Designing a minibinder for holo-[acyl-carrier-protein] synthase

The target is holo-[acyl-carrier-protein] synthase from Actinomycetota, the enzyme that attaches a phosphopantetheine arm to acyl carrier protein. Its binding site here spans helices and loops that mix many arginines with nonpolar residues.

Target sequence: MRAGCDLVDIARLSAAIDRRPALLTRVFTTRELADARRDGVAEGSEVERARLAARFAAKEATRKALGELRLPFHAVEVRTAEDGAPRLYLHGEPAPLACSLSHDGGLAMAVVVGVDLGTPGTDDHRAGSEGSPPRSDPPPTDIWA

Starting binder, 92 residues: QSMYELMVDLINDIFDDLLEGFGLPANPRKERRGQRLQRRAKRRARRRARRFLREHPPRPGESDQERLRRFHRDIYDLEADFMERLTKIKDQ

Modelled complex:
């Protein structure tokens, strides 16, 4: 499957984090936790929790898009590009996936779709293109070994 | 507190956190299925803990926390299986 989506109830996830703070580090990478608090956003705030819920949804959507439901939470990392766009990383390398995040009505949503790395003849994949999809094989993780 | 007890505490924390954070829909059938899966995952992890203690003695100078981290890595497949099954319940 090359597309996946997921919905997360922000208040439910926020309450789960309040009851079980270890959930933060169990699910999210250090970078994602810092990213959720960027621009002066306070820990525990509605904005932080919405950002975290969107990233949870992105991790789930990615697992479904790849058909790899055994993928660890930390193997999928959402990073924020300079233009504010979400970028997906697998095992520390840019993933050949596009991601869109949104939230409204107390729900966070992520949609993930495969990106065609083999776009014919339109680029020399590295030359001057910031939007080029990654082509590298992800490194294996110890979890998959 | 024994190493086994520390491992059981870790097991409970992991699978309680994962079930709570995942958040199955408010559906009694799905909630019961998730709880059954959690109990099974904890049982498998406790069996793994007993095997780990038998087969992986402490290394020279290894702290309890270092040994717990090794055990945690040993049960990553059980965490993965649990999350896969929860996702299938959520998506039907």
């Amino acid at each position: 499957m090359r597309a996946g989506c997921d919905l997360v109830d922000i208040a439910r996830l926020s309450a789960a984090i309040d009851r079980r703070p270890a959930l933060l580090t169990r699910v999210f990478t250090t970078r994602e936790l810092a990213d959720a608090r960027r621009d002066g956003v306070a820990e525990g705030s509605e904005v932080e929790r919405a950002r975290l819920a969107a990233r949870f949804a992105a991790k789930e959507a990615t697992r479904k898009a790849l058909g790899e439901l055994r993928l660890p939470f930390h193997a999928v990392e959402v990073r924020t590009a300079e233009d504010g766009a979400p970028r997906l990383y697998l095992h520390g390398e840019p993933a050949p996936l596009a991601c869109s995040l949104s939230h409204d009505g107390g729900l966070a949503m992520a949609v993930v779709v495969g990106v065609d790395l083999g776009t014919p003849g339109t680029d020399d994949h590295r030359a001057g293109s910031e939007g080029s999809p990654p082509r590298s094989d992800p490194p294996p993780t110890d979890i998959w070994a | 507190q024994s190493m086994y007890e520390l491992m059981v505490d870790l097991i409970n924390d992991i699978f309680d956190d994962l079930l709570e954070g995942f958040g199955l829909p408010a559906n009694p059938r799905k909630e019961r299925r998730g709880q059954r899966l959690q109990r099974r995952a904890k049982r498998r992890a406790r069996r793994r803990a007993r095997r780990f203690l038998r087969e992986h003695p402490p290394r020279p100078g290894e702290s309890d926390q270092e040994r717990l981290r090794r055990f945690h890595r040993d049960i990553y497949d059980l965490e993965a299986d649990f999350m896969e099954r929860l996702t299938k319940i959520k998506d039907q």

Binder helix 1 lies along target R12, R20 and R26, while helix 3 meets target K64, L69 and R70. All structures and binding effects below, however plausible, are computed rather than measured. Each mutant is made from and compared with the baseline, the best design so far.

Q: Binder loop residue G23 grazes target R12. What happens to binding if we go with G23W?

A: Predicted binding gets weaker. The tryptophan rests against target R12 and F56, but binder I14 leaves target R26. The loop may need glycine's flexibility.

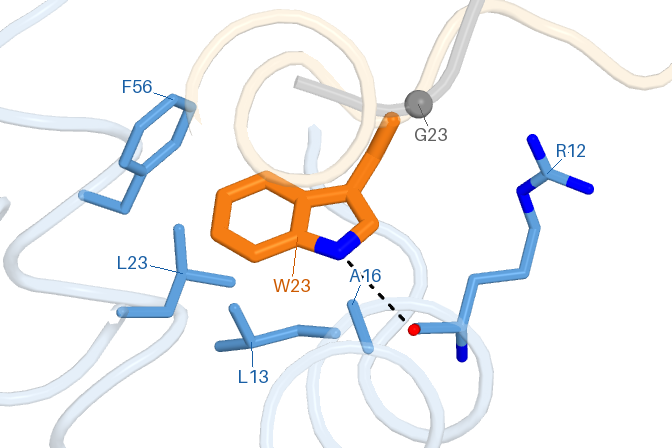
G23W near target R12 and F56, with the old residue gray, the new one orange and target residues blue. The close-ups each come from a single predicted structure, whose polar contacts are dashed; a bond that most other predictions lack is treated as absent in the text.

Q: Binder D17 forms salt bridges with target R20 and R26, and binder D77 has a backbone hydrogen bond to target R70. Do D17K and D77Y make this a better binder?

A: No, a far worse one in the prediction, with no reliable bound arrangement. Lysine between two arginines is probably repelled, though D77Y may share the blame.

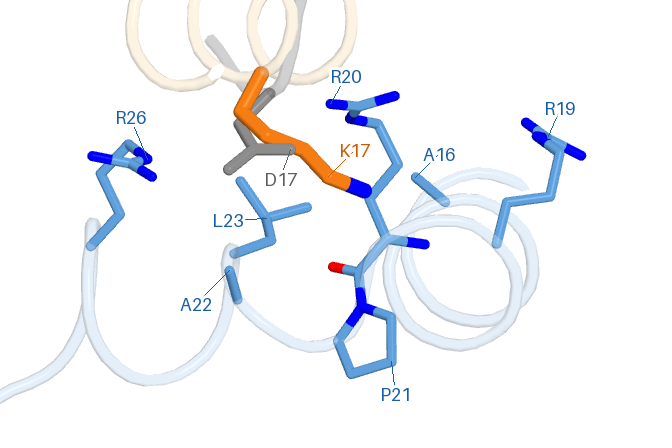
D17K overlaid on the baseline pose, beside target R20 and R26.

Q: Binder K90, in helix 3, pairs with target D6 and hydrogen-bonds to the backbone of target L7. K90L: good idea or bad idea for binding?

A: Bad idea; modelled binding drops sharply. The binder shifts, and the leucine merely brushes target R12. The lysine's polar links likely help hold helix 3 in place.

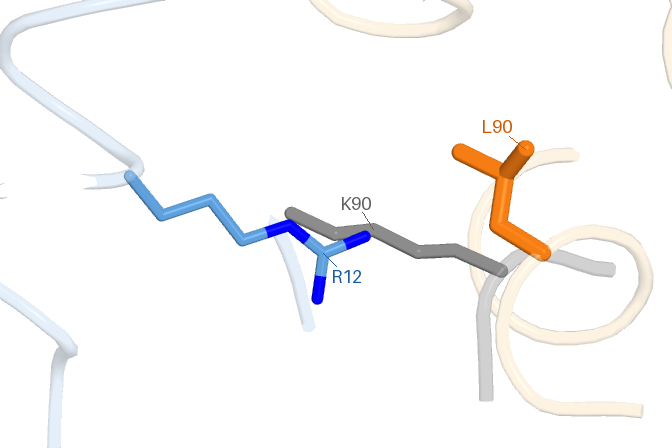
K90L near target R12, with the old binder overlaid on the new pose.

Q: Binder E31, in helix 2, has no lasting target contact. How does predicted affinity change with E31Y?

A: It rises, and this mutant becomes the baseline. The tyrosine also stays off the target. Binder D17 gains contact with target L23, but the contacts offer no direct explanation.

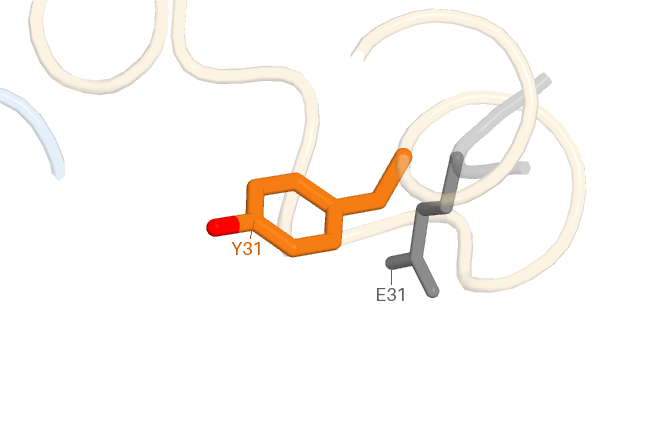
E31Y, with no target residue close enough to show.

Q: Binder G21, in helix 1, skims target L13, L23 and F56, while binder L86 has no steady partner on the target. Is G21L with L86G a neutral change?

A: No, it is predicted to be beneficial, and both replacements join the baseline. Binder L21 nestles among target L23, V27, F56 and F73, while G86 stays out of contact. Filling that nonpolar pocket is the likeliest reason, though neither replacement is tested alone. Binder Y76 and E79 also pick up target W144.

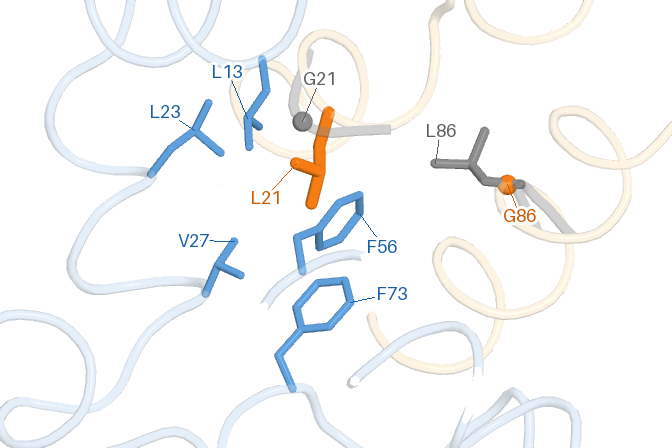
G21L and L86G, with target L23, V27, F56 and F73.

Q: Binder loop residue P25 lightly touches target R12. Is P25K predicted to strengthen or weaken binding?

A: Neither; predicted binding stays about the same, so the baseline stands. The lysine sits near the like charge of target R19, which a flexible side chain on a loop can perhaps tolerate.

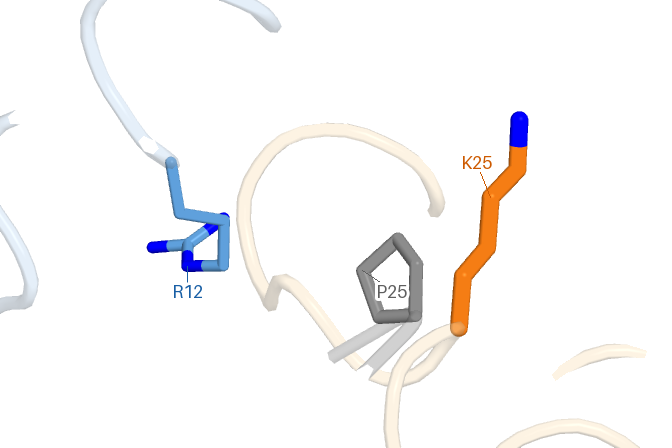
P25K beside target R12.

Q: Binder D17 bridges target R20 and R26 and touches L23; binder E84 lies against target L69 and pairs with R70. What happens if we go with D17W and E84W?

A: Computed binding gets much weaker, and no dependable pose emerges. Both helices lose an acid that faces arginine, which plausibly explains it, although the two effects cannot be separated.

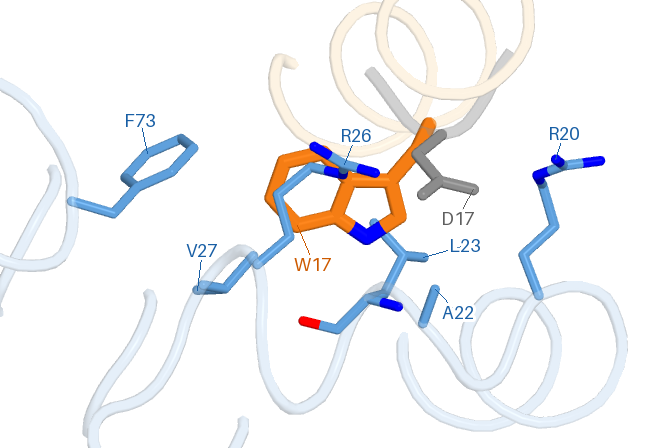
D17W overlaid on the baseline pose, near target R20, L23 and R26.

Q: Binder L21 fills the nonpolar pocket, and binder K88 leans on target L69. Do L21F and K88R make a better binder?

A: No, a much worse one is predicted. The ring reaches target L13 and F28 but loses F73, while binder R88 still meets target L69. Binder D17 no longer packs against target R20. The ring may fit the pocket poorly, but K88R could contribute.

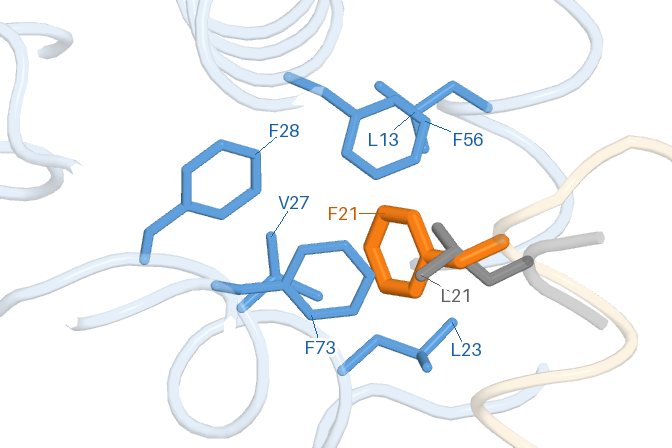
L21F among target L13, L23, V27, F28, F56 and F73.

Q: Binder L21 sits in that same pocket, and binder loop residue A26 grazes target R12. L21Y with A26D: good idea or bad idea?

A: Bad idea; expected binding drops steeply. The tyrosine keeps target L23, V27 and F56 but misses F73, and the aspartate still only grazes target R12. A second aromatic at position 21 suggests a shape mismatch, though again it is not isolated.

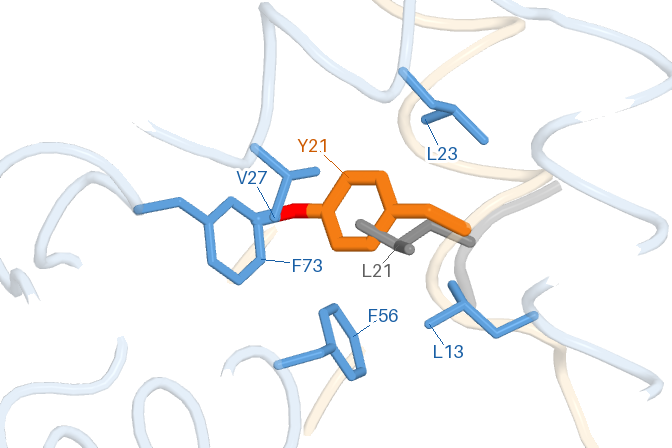
L21Y among target L23, V27, F56 and F73.

Q: Binder D13, in helix 1, now only brushes target R20 and R26. What change in predicted affinity results from D13W?

A: Predicted affinity falls. The tryptophan finds target A22 and I143, while target W144 trades binder Y76, E79 and M83 for Q65, L68 and R69. That rearrangement, or losing an acid near arginines, may outweigh the new packing.

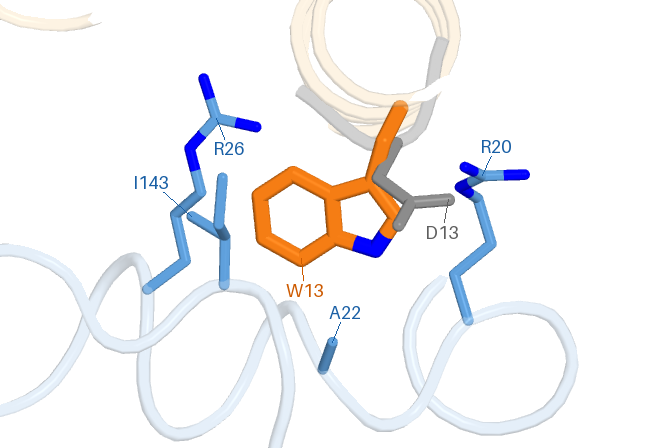
D13W with target R20, A22, R26 and I143.

Q: Binder L21 contacts target L23, V27, F56 and F73. Is L21K neutral as far as binding goes?

A: No, it is predicted to be highly detrimental, and the binder cannot be placed with confidence. Burying a charge among nonpolar side chains is probably too costly.

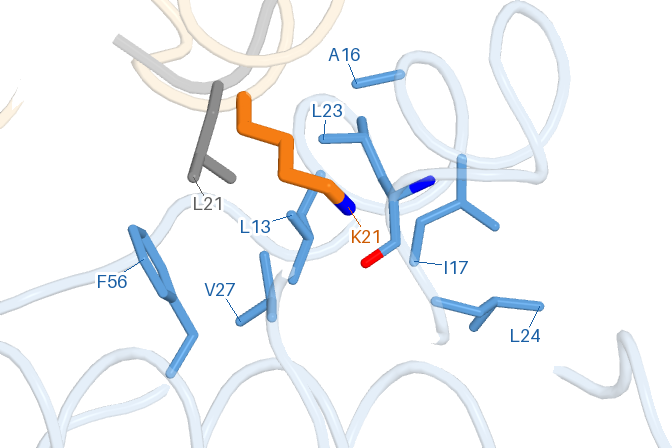
L21K overlaid on the baseline pose, near target L13, L23, V27 and F56.

Q: In helix 1, binder L18 skims target R26 and F73, and binder F22 rests on that same phenylalanine. Is L18K with F22A predicted to strengthen or weaken binding?

A: It is predicted to weaken it greatly. The lysine hardly reaches target F73, and the alanine has no lasting contact. Less nonpolar cover for F73 and a positive charge near target R26 could both matter.

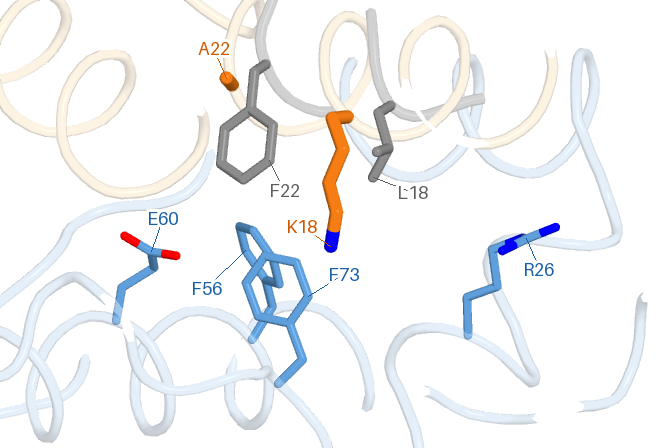
L18K and F22A, with target R26, F56, E60 and F73.

Q: Binder H72, in helix 3, lies against target W144. What happens to binding with H72I?

A: It gets far weaker in the prediction, leaving no trustworthy pose. A branched side chain may substitute poorly for the flat ring, but this contact hardly explains so large a loss.

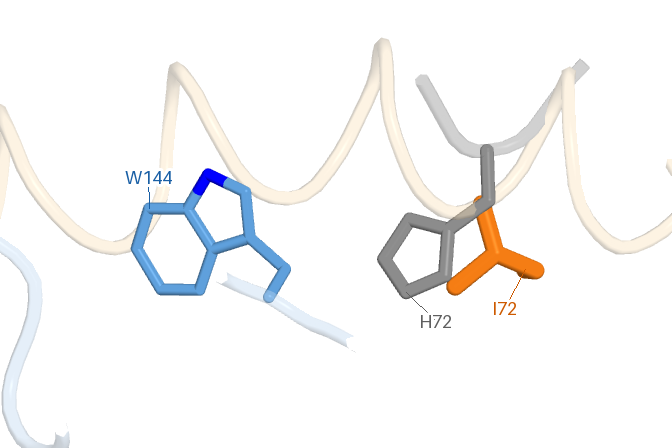
H72I overlaid on the baseline pose, beside target W144.

Q: In helix 3, binder R73 has no steady target contact, and binder E79 touches target W144. Do R73S and E79V make a better binder?

A: No, a worse one, as modelled. Neither new residue holds the target, and binder T87 and D91 lose packing against target K64. Serine and valine both favor helices less, which may unsettle helix 3.

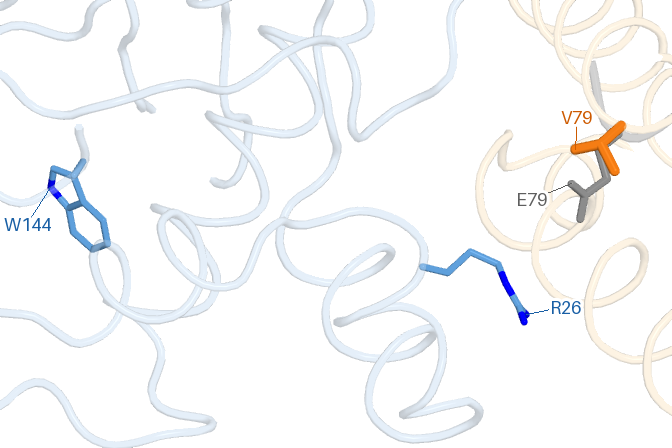
E79V with target R26 and W144.

Q: Binder I14 just reaches target R26, and binder K88 rests on target L69. I14E with K88L: good idea or bad idea?

A: Bad idea; predicted binding drops. The glutamate gains a salt bridge to target R26 and the leucine keeps target L69, while binder Y76 loses target W144. These contacts do not readily explain the decline.

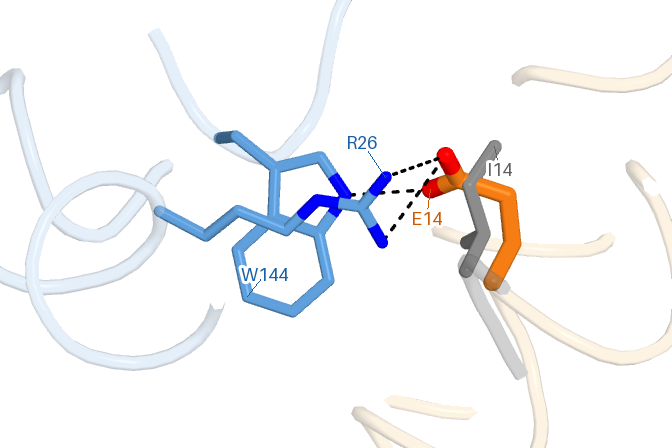
I14E with target R26 and W144.

Q: Neither binder L6, in helix 1, nor binder loop residue N27 steadily touches the target. How does predicted affinity respond to L6M and N27D?

A: It rises, and both enter the baseline. Neither makes steady contact, but binder E20 and L21 gain backbone hydrogen bonds to target R12, and binder T87 packs against target E60. Binder Y76, E79 and M83 release target W144. The benefit seems indirect and cannot be assigned to either replacement.

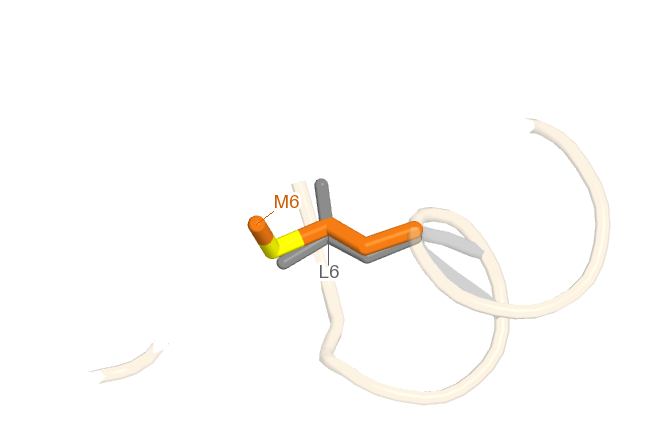
L6M, with no target residue near enough to draw.

Q: Binder D13 brushes target R20 and R26, and binder I14 brushes the latter. Is D13N with I14Y neutral?

A: No, it is computed to be detrimental. The asparagine remains marginal and the tyrosine settles against target R26, but binder E20 and L21 lose their hydrogen bonds to target R12, and L21 leaves target V27. The larger ring may nudge helix 1, or the lost charge may matter.

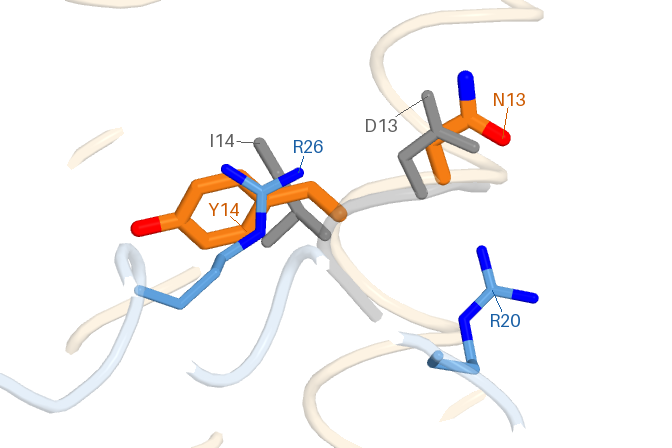
I14Y and D13N beside target R20 and R26.

Q: Binder D16 grazes target R20, while binder D17 bridges target R20 and R26 and touches L23. Is D16F with D17S predicted to strengthen or weaken binding?

A: It is predicted to weaken it severely. The phenylalanine lies on target R20, but the serine scarcely reaches its neighbors. Binder D13 takes over both salt bridges, apparently without compensating. Every mutant lacking D17 fares badly, which suggests it matters, although each carries a second replacement.

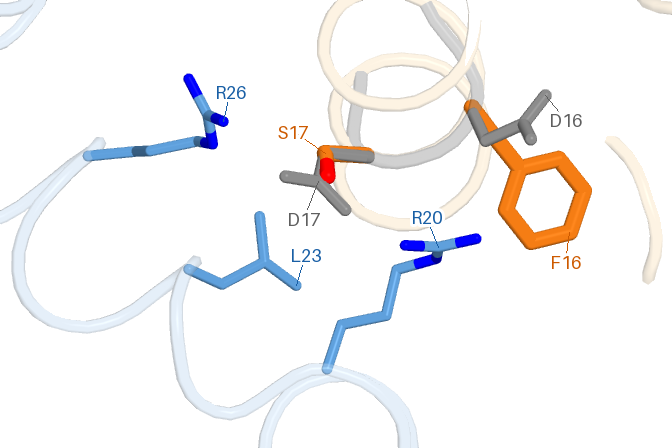
D17S and D16F near target R20, L23 and R26, with the old binder overlaid on the new pose.

The best design carries L6M, G21L, N27D, E31Y and L86G. It is predicted to bind far better than the starting binder, with a confidently modelled interface.

Final sequence: QSMYEMMVDLINDIFDDLLELFGLPADPRKYRRGQRLQRRAKRRARRRARRFLREHPPRPGESDQERLRRFHRDIYDLEADFMERGTKIKDQ

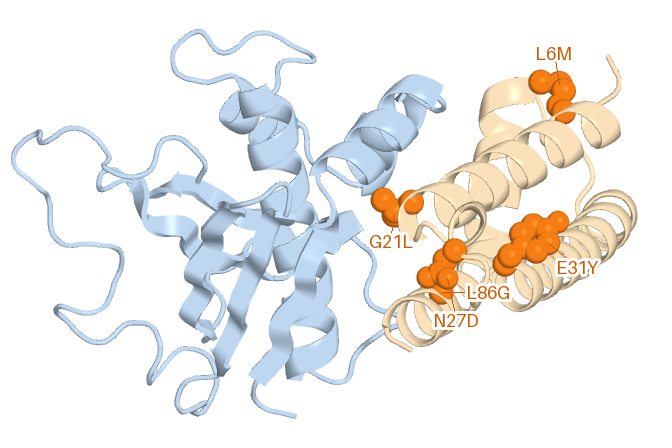
The final complex, with the target pale blue, the binder pale orange and side chains that differ from the start as orange spheres.

Q: What does this target want from a binder?

A: The predictions favor acids facing its arginines, around a snug nonpolar contact. On helix 1, that means binder D17 between target R20 and R26, binder E20 beside target R19, leucine at binder position 21 in the pocket of target L23, V27, F56 and F73, and nonpolar binder L18 and F22 alongside. On helix 3, they favor keeping binder H72 and binder K90, which pairs with target D6 and E60. The model also has binder D81 and E84 pairing with target R70, binder M83 against target P72 and F73, binder T87 hydrogen-bonding to target E60 and R63, and binder D91 pairing with target K64, though none of these is tested alone.

The predictions disfavor lysine at binder position 21, and probably aromatic rings there or any loss of the acid at 17. They also disfavor tryptophan at binder positions 13 and 23, where extra contacts come with weaker computed binding.